# Editing a minibinder against a Paenibacillus HD domain-containing protein

A surface that mixes exposed hydrophobic side chains with acidic and basic ones poses a chemical problem: a binder must cover the nonpolar patches without burying charges that lack a partner. This largely helical site on an HD domain-containing protein from Paenibacillus is such a surface.

Target sequence: MSLVYMKRSYPGIENVVEADKEDMCLFLMRKLWSHHRETYFHSVRVSALCAKLFDLYGISREKQETLLRSALLHDIGKLQIDKALLDKRGLLSKEEWNMLKGHCRNGTGILKAERLKDFVDMEIILYHHENLDGSGYYGLKQGNLSLGVKIIRVADSYDAMIHPRVYSRAKSADEIFDELQRLSGVHYDGDVVDALYQLNRLVKKLESQEATS

Starting 93-residue minibinder: MEELLGRLSDGDTPYQPADFRLGDEEYSLHFAFRRDSRTGSVSFSLALSKDDDDSVSDDSYSDVAEFFRSRGYEASRVSYDGFRFLRVRPRRR

Folding the sequences together gives this model.
């Protein structure tokens, strides 16, 4: 009777609906923002960059939704890493490195616990630090890496070099692409590096035109 | 604000949280764009924060919902295990 109406405990709220999986993604990103601002903004920038790369690859908008959620959430496992470790400068001990590398597996655990494993690409969450030559966190080689993983890997590295976490100097575009191109076929997919290079040149041209307007 | 509304309606990917002032209250506005893969329709979910870890009241969510409704949107409250969001979409014509 009246208890049900009074137990609608949010006065003035008649349009309360159940959360869906997109709301759960926003919830996780909100927690990441509170936990570590730099990781949150890095994740947002990587997702935006991947959207442009997926368009260049002609990936359908339907497939892009899953991949972009995965790019946005790729570092969500850092919620389980102490902020002090995320901010630490200088050499990390072997134990500290192992904890930091654990963010990939932590992320899969968080997404499973929130019932999101079928809403994202779990291979991106787990393998976004894999290198084509098998020198990455889990030793997977080129033949075992999806296109989505290869795209995120490049975009993640690019963002890390242009937006360093500490007071380190940001690298110029030339320095970044020298590094990416040097490791093409070793760490990075060469076609993805070329696509990012073309994208970077196009963006730079458009920004120059807007600045003169 | 008009820039934010334009980006939300264009269905861009989420970006840096926006400072949002409504009356005497100031919020950080966190949002996610939502795209219906079948129709291409765009909506968004948003959460309010105030000084990071603080939950924002139901009255504040109602005020922000009315702000969006006054601008041609449908806005619905979403609640999950003590967390609150606002789901916003263009009003049907």
């Amino acid at each position: 009777m009246s208890l049900v109406y009074m137990k609608r405990s949010y006065p003035g709220i008649e349009n309360v609906v159940e959360a869906d999986k997109e709301d759960m993604c926003l919830f996780l990103m909100r927690k990441l923002w509170s936990h570590h601002r730099e990781t949150y903004f890095h994740s947002v920038r990587v997702s935006a960059l991947c959207a442009k790369l997926f368009d260049l690859y002609g990936i359908s908008r339907e497939k892009q939704e899953t991949l972009l959620r995965s790019a946005l959430l790729h570092d969500i496992g850092k919620l389980q890493i102490d902020k002090a470790l995320l901010d630490k400068r200088g050499l990390l001990s072997k134990e500290e490195w192992n904890m930091l590398k654990g963010h990939c597996r932590n992320g899969t655990g968080i997404l499973k616990a929130e019932r999101l494993k079928d809403f994202v690409d779990m291979e991106i969450i787990l393998y976004h630090h894999e290198n084509l030559d098998g020198s990455g966190y889990y030793g997977l080689k080129q033949g075992n890496l999806s296109l989505g993983v290869k795209i995120i890997r490049v975009a993640d590295s690019y963002d890390a070099m242009i937006h360093p976490r500490v007071y380190s100097r940001a690298k110029s575009a030339d320095e970044i692409f020298d590094e990416l191109q040097r490791l093409s076929g070793v760490h990075y997919d060469g076609d993805v590096v070329d696509a990012l290079y073309q994208l970077n040149r196009l963006v730079k041209k458009l920004e120059s035109q807007e600045a003169t307007s | 604000m008009e820039e934010l509304l334009g980006r939300l309606s264009d269905g861009d990917t989420p970006y840096q949280p926006a400072d949002f002032r409504l009356g005497d209250e100031e919020y950080s506005l966190h949002f996610a764009f939502r795209r219906d893969s079948r129709t291409g329709s765009v909506s968004f979910s948003l959460a309010l924060s105030k000084d990071d870890d603080d939950s924002v009241s139901d009255d504040s969510y109602s005020d922000v919902a009315e702000f969006f409704r006054s601008r041609g949107y449908e806005a619905s409250r979403v609640s999950y295990d003590g967390f609150r969001f606002l789901r916003v979409r263009p009003r049907r014509r």

All structures and binding outcomes here are computed by a model, not measured. Each mutant is made from, and compared with, the baseline, the best design so far. Edited residues belong to the binder, and their partners to the target.

## L46V and D58E

L46, on strand 3, grazes target L26, while D58, on helix 2, has no stable partner. Predicted binding is unchanged, and the baseline stays. V46 still only grazes target L26, and the longer E58 reaches target Y10, apparently too peripheral a contact to matter.

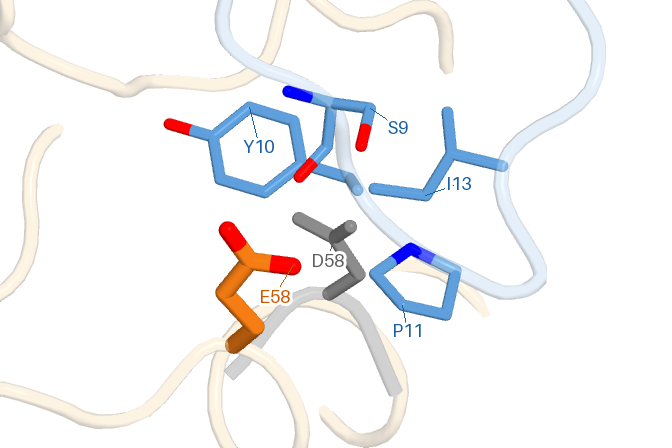
D58E beside target S9, Y10, P11 and I13, with the old side chain gray, the new one orange and target residues blue. Here and below, any dashes link polar atoms that lie close in one sampled model; the text goes by what most predictions agree on, which may be fewer bonds.

## R35F and R87Q

R35, on strand 2, brushes target E65. R87, on strand 5, forms salt bridges with target D20 and D23 and hydrogen-bonds to the E18 backbone. Predicted binding is sharply reduced, and both edits are dropped. The mutant cannot be placed reliably on the target. Removing a positive charge from the acidic patch is the likelier cause, although R35F may contribute.

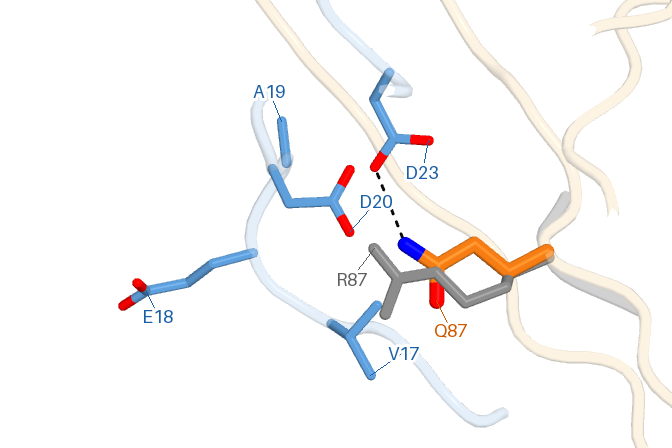
R87Q with target V17, E18, A19, D20 and D23.

## D81K

D81 sits in a loop and makes no lasting contact. Reversing its charge improves predicted binding, so D81K enters the baseline. K81 lies against target F27 and forms a salt bridge with E114. Lysine probably suits this spot because it offers methylene groups to the ring and a polar tip to the carboxylate.

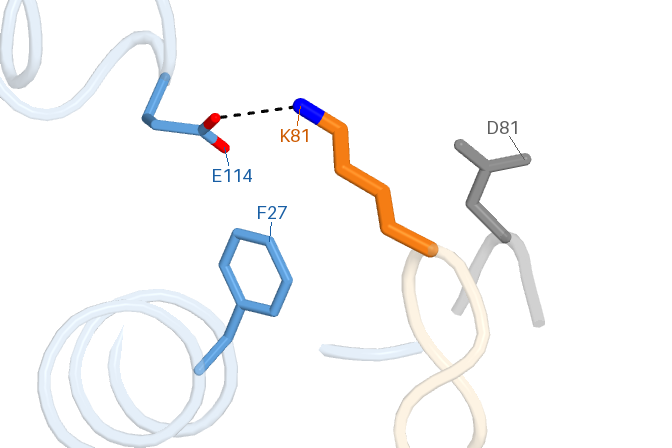
D81K with target F27 and E114.

## A47S and K81Q

A47, on strand 3, rests against target R30, while K81 spans target F27 and E114. The pair leaves predicted binding unchanged and is not kept. S47 hydrogen-bonds to target R30, and Q81 retains the F27 contact while hydrogen-bonding to E114. This suggests that a neutral donor can stand in for the charge.

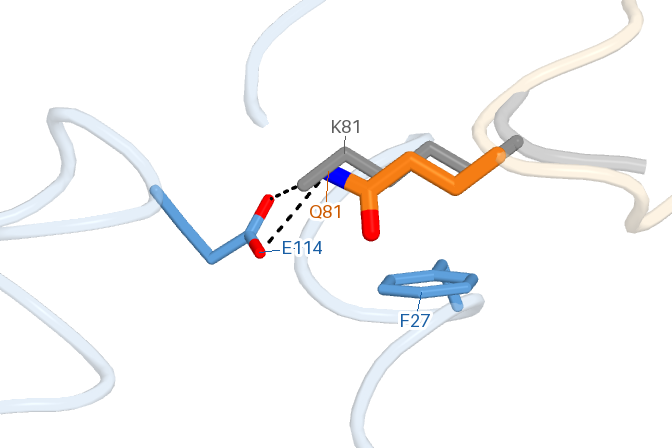
K81Q with target F27 and E114.

## Y61W and F85W

Y61, on helix 2, has no regular partner, whereas F85, on strand 5, lies on target L26 and F27. Predicted binding is reduced, and the baseline stands. W85 meets target D23 and F27, the binder shifts, and its Y15 loses contacts with target L26, M29 and Y40. The indole may be too bulky here, though Y61W is not tested separately.

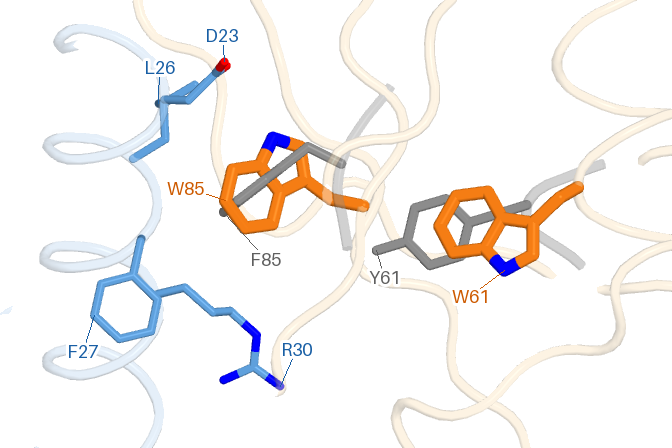
F85W and Y61W, with target D23, L26, F27 and R30.

## D52N and D58S

Loop residue D52 forms a salt bridge with target R37, while D58 makes no consistent contact. With predicted binding unchanged, neither edit is retained. N52 only skims target W33 and R37, and S58 remains unengaged. The bridge seems dispensable, as exposed ion pairs often are.

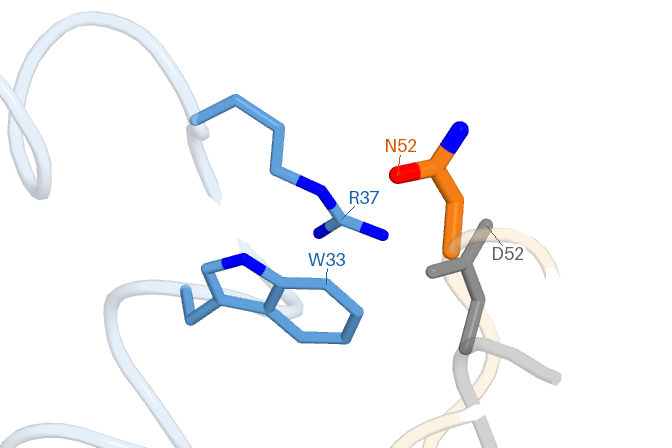
D52N with target W33 and R37.

## S62D and F85I

S62, on helix 2, has no stable contact, and F85 touches target L26 and F27. Predicted binding is improved, and both edits join the baseline. I85 sits against target D23 and L26, while D62 finds no partner. A compact, β-branched residue may suit both the strand and the available space, but the gain belongs to the pair.

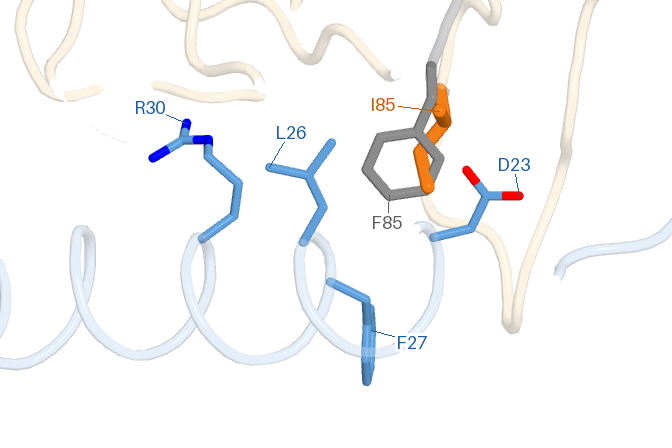
F85I with target D23, L26, F27 and R30.

## Y15F and D54S

Y15, on strand 1, contacts target L26, M29, V44 and L72 and shares a backbone hydrogen bond with Y40. The binder's loop residue D54 pairs with target R30. There is no appreciable change in predicted binding, so the baseline stays. In a shifted pose, F15 keeps target V44 and L72, and S54 disengages. New contacts, including a hydrogen bond from binder H30 to target Y40, may offset the losses.

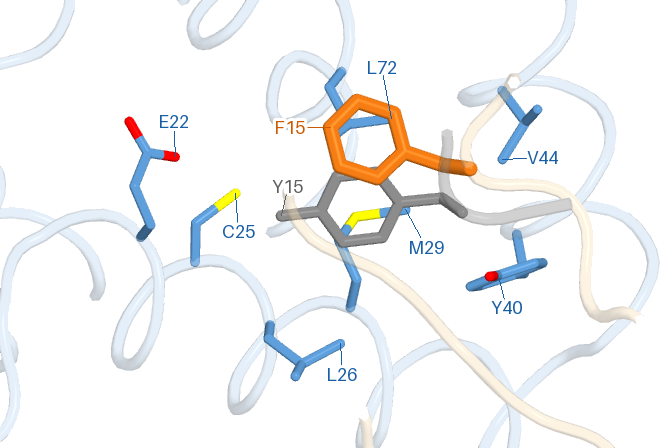
Y15F with target L26, M29, Y40, V44 and L72.

## L48E and Y80F

L48, on strand 3, lightly touches target R30. Y80, on strand 4, covers target A19, M24 and F27 and hydrogen-bonds to E114. This mutant shows greatly reduced predicted binding and is discarded. E48 grazes target W33, F80 meets target D23, M24 and F27, and the displaced binder loses its R34 salt bridges to target D20 and D23. Either the missing hydroxyl or the new charge on strand 3 could be responsible.

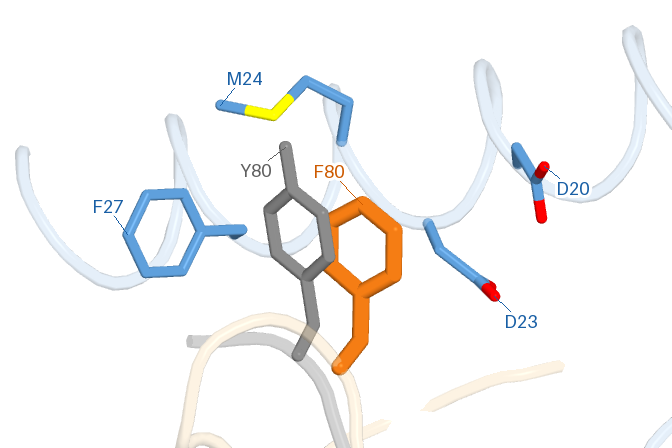
Y80F with target D20, D23, M24 and F27, the old binder overlaid on the new pose.

## A32M and S76W

A32, on strand 2, scarcely reaches target E22, and S76, on strand 4, brushes target N15 and V17. Together the edits improve predicted binding and are carried forward. M32 fits against target E22, C25, L26 and R69, W76 rests on target V17, and binder P14 gains target L68. Both larger side chains plausibly bury underused surface, though their shares are unknown.

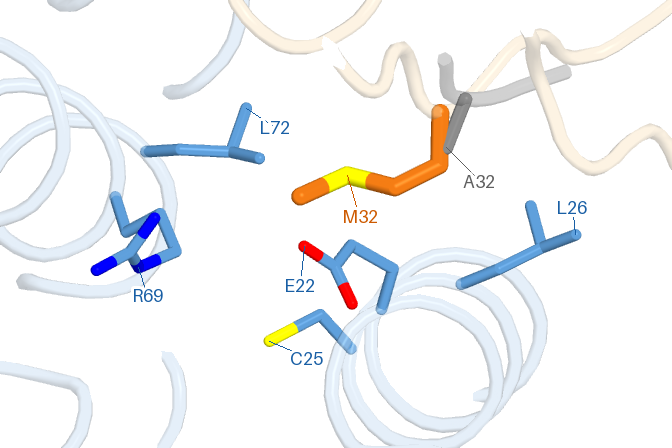
A32M with target E22, C25, L26, R69 and L72.

## Y15N and K81F

Y15 now contacts target M29, Y40, V44 and L72, with a hydrogen bond to Y40, and K81 engages target F27 and E114. Predicted binding is strongly reduced, leaving the baseline in place. The binder moves, its N15 has no lasting partner, and F81 merely grazes target Y5. Losing a hydrophobic anchor and a salt bridge together probably explains the drop.

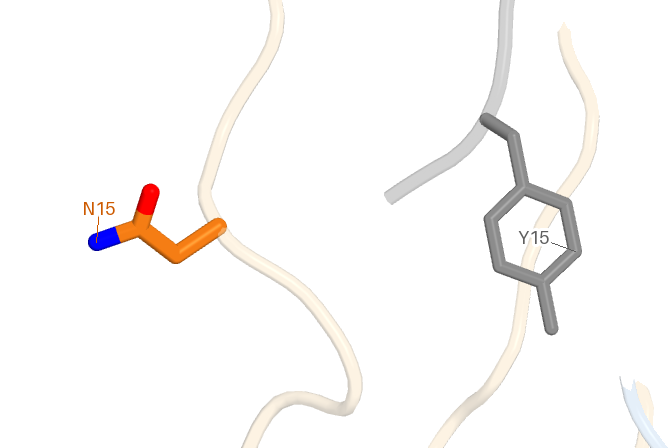
Y15N, the old binder overlaid on the new pose, with no target residue drawn.

## F44Y and K81D

F44, on strand 3, has no regular target contact, while K81 holds target F27 and E114. A large reduction in predicted binding follows, and neither edit is kept. Neither new residue engages the target, and the shifted binder loses contacts made by M32, W76 and V78. Repulsion between D81 and target E114 would fit the earlier benefit of D81K, although Y44 might also disturb the fold.

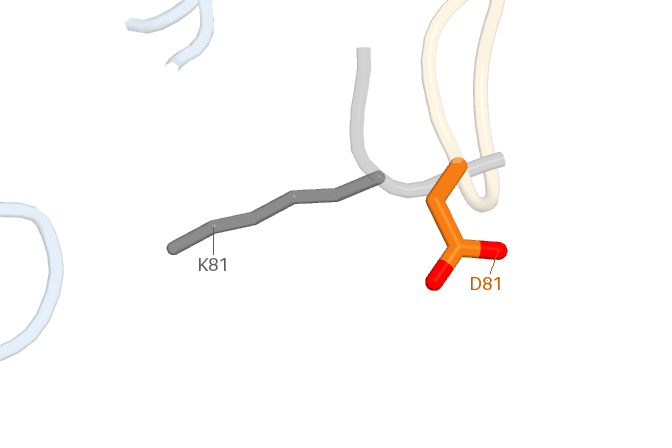
K81D, the old binder overlaid on the new pose, with no target residue drawn.

## D12K and Y15F

Loop residue D12 lies near another acid, target D55, and Y15 contacts target M29, Y40, V44 and L72. Predicted binding is improved, making this mutant the baseline. K12 forms a salt bridge with target D55 and hydrogen-bonds to Q64 and the A51 backbone, despite target R61 nearby. F15 keeps the tyrosine's packing partners and adds target L26. Since the earlier mutant containing Y15F brings no gain, turning repulsion into attraction is the likelier cause, but neither edit is isolated.

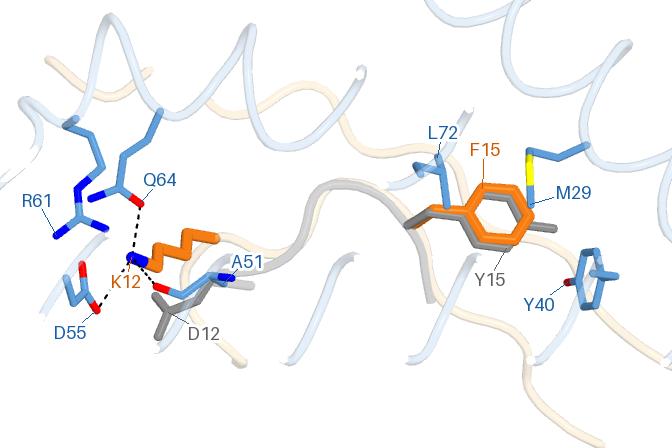
Y15F and D12K with target M29, Y40, A51, D55, R61, Q64 and L72.

## H30F and I85Y

H30, on strand 2, touches target R30, W33 and Y40, hydrogen-bonding to the last. I85 contacts target D23 and L26. Predicted binding is greatly reduced, and the edits are rejected. F30 keeps the same neighbors without the hydrogen bond, Y85 meets target L26 and F27, and binder residues 13 to 15 each lose a contact. The missing bond, renewed bulk at position 85, or both may account for this.

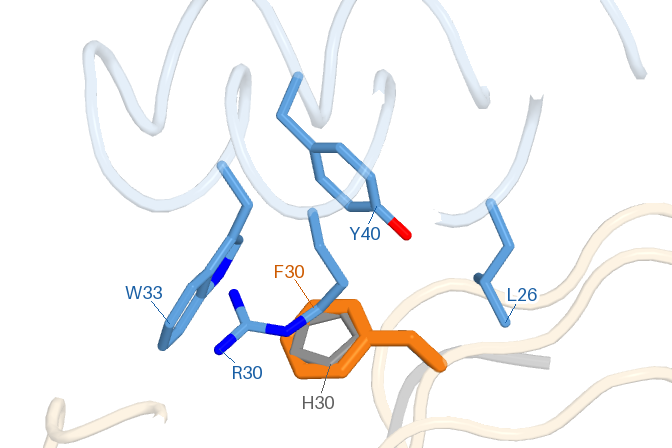
H30F with target L26, R30, W33 and Y40.

## S28I

S28, on strand 2, just reaches target W33. The edit leaves predicted binding unchanged and is not adopted. I28 settles against target W33, but binder P17 loses target F41, perhaps cancelling the gain.

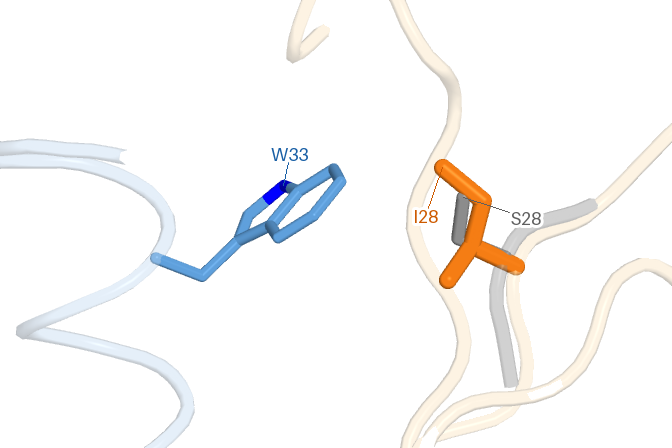
S28I with target W33, the old binder overlaid on the new pose.

## The resulting design

The best design carries D12K, Y15F, A32M, S62D, S76W, D81K and F85I. Its predicted binding is greatly improved over the start, and its interface is confidently modelled.

Final sequence: MEELLGRLSDGKTPFQPADFRLGDEEYSLHFMFRRDSRTGSVSFSLALSKDDDDSVSDDSYDDVAEFFRSRGYEAWRVSYKGFRILRVRPRRR

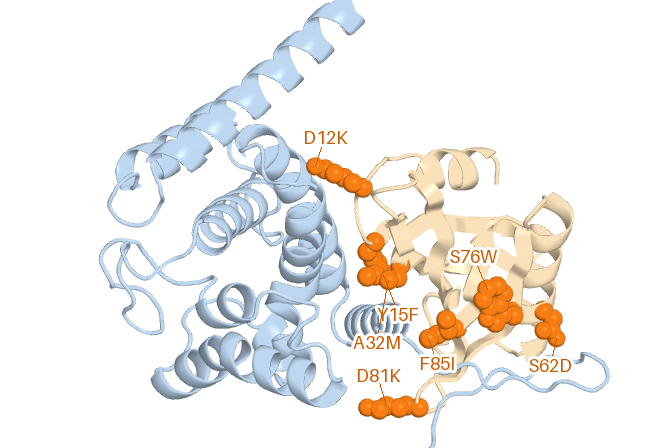
The final complex, with the target pale blue, the binder pale orange and side chains that differ from the start as orange spheres.

The predictions favor a binder sheet that covers the target's hydrophobic patches while pairing with the surrounding acids. For packing, they favor an aromatic ring at binder position 15 and compact isoleucine at 85, with methionine at 32 and tryptophan at 76 supported as a pair. For the acids, they favor arginines at 34 and 87 facing target D20 and D23, lysine at 12 facing target D55, and lysine or glutamine at 81 facing target E114. Binder H30 and Y80 appear best left as rings that can hydrogen-bond. Mostly on the evidence of paired edits, the predictions argue against a small polar residue at 15, tryptophan or tyrosine at 85, aspartate or phenylalanine at 81, and loss of the charge at 87.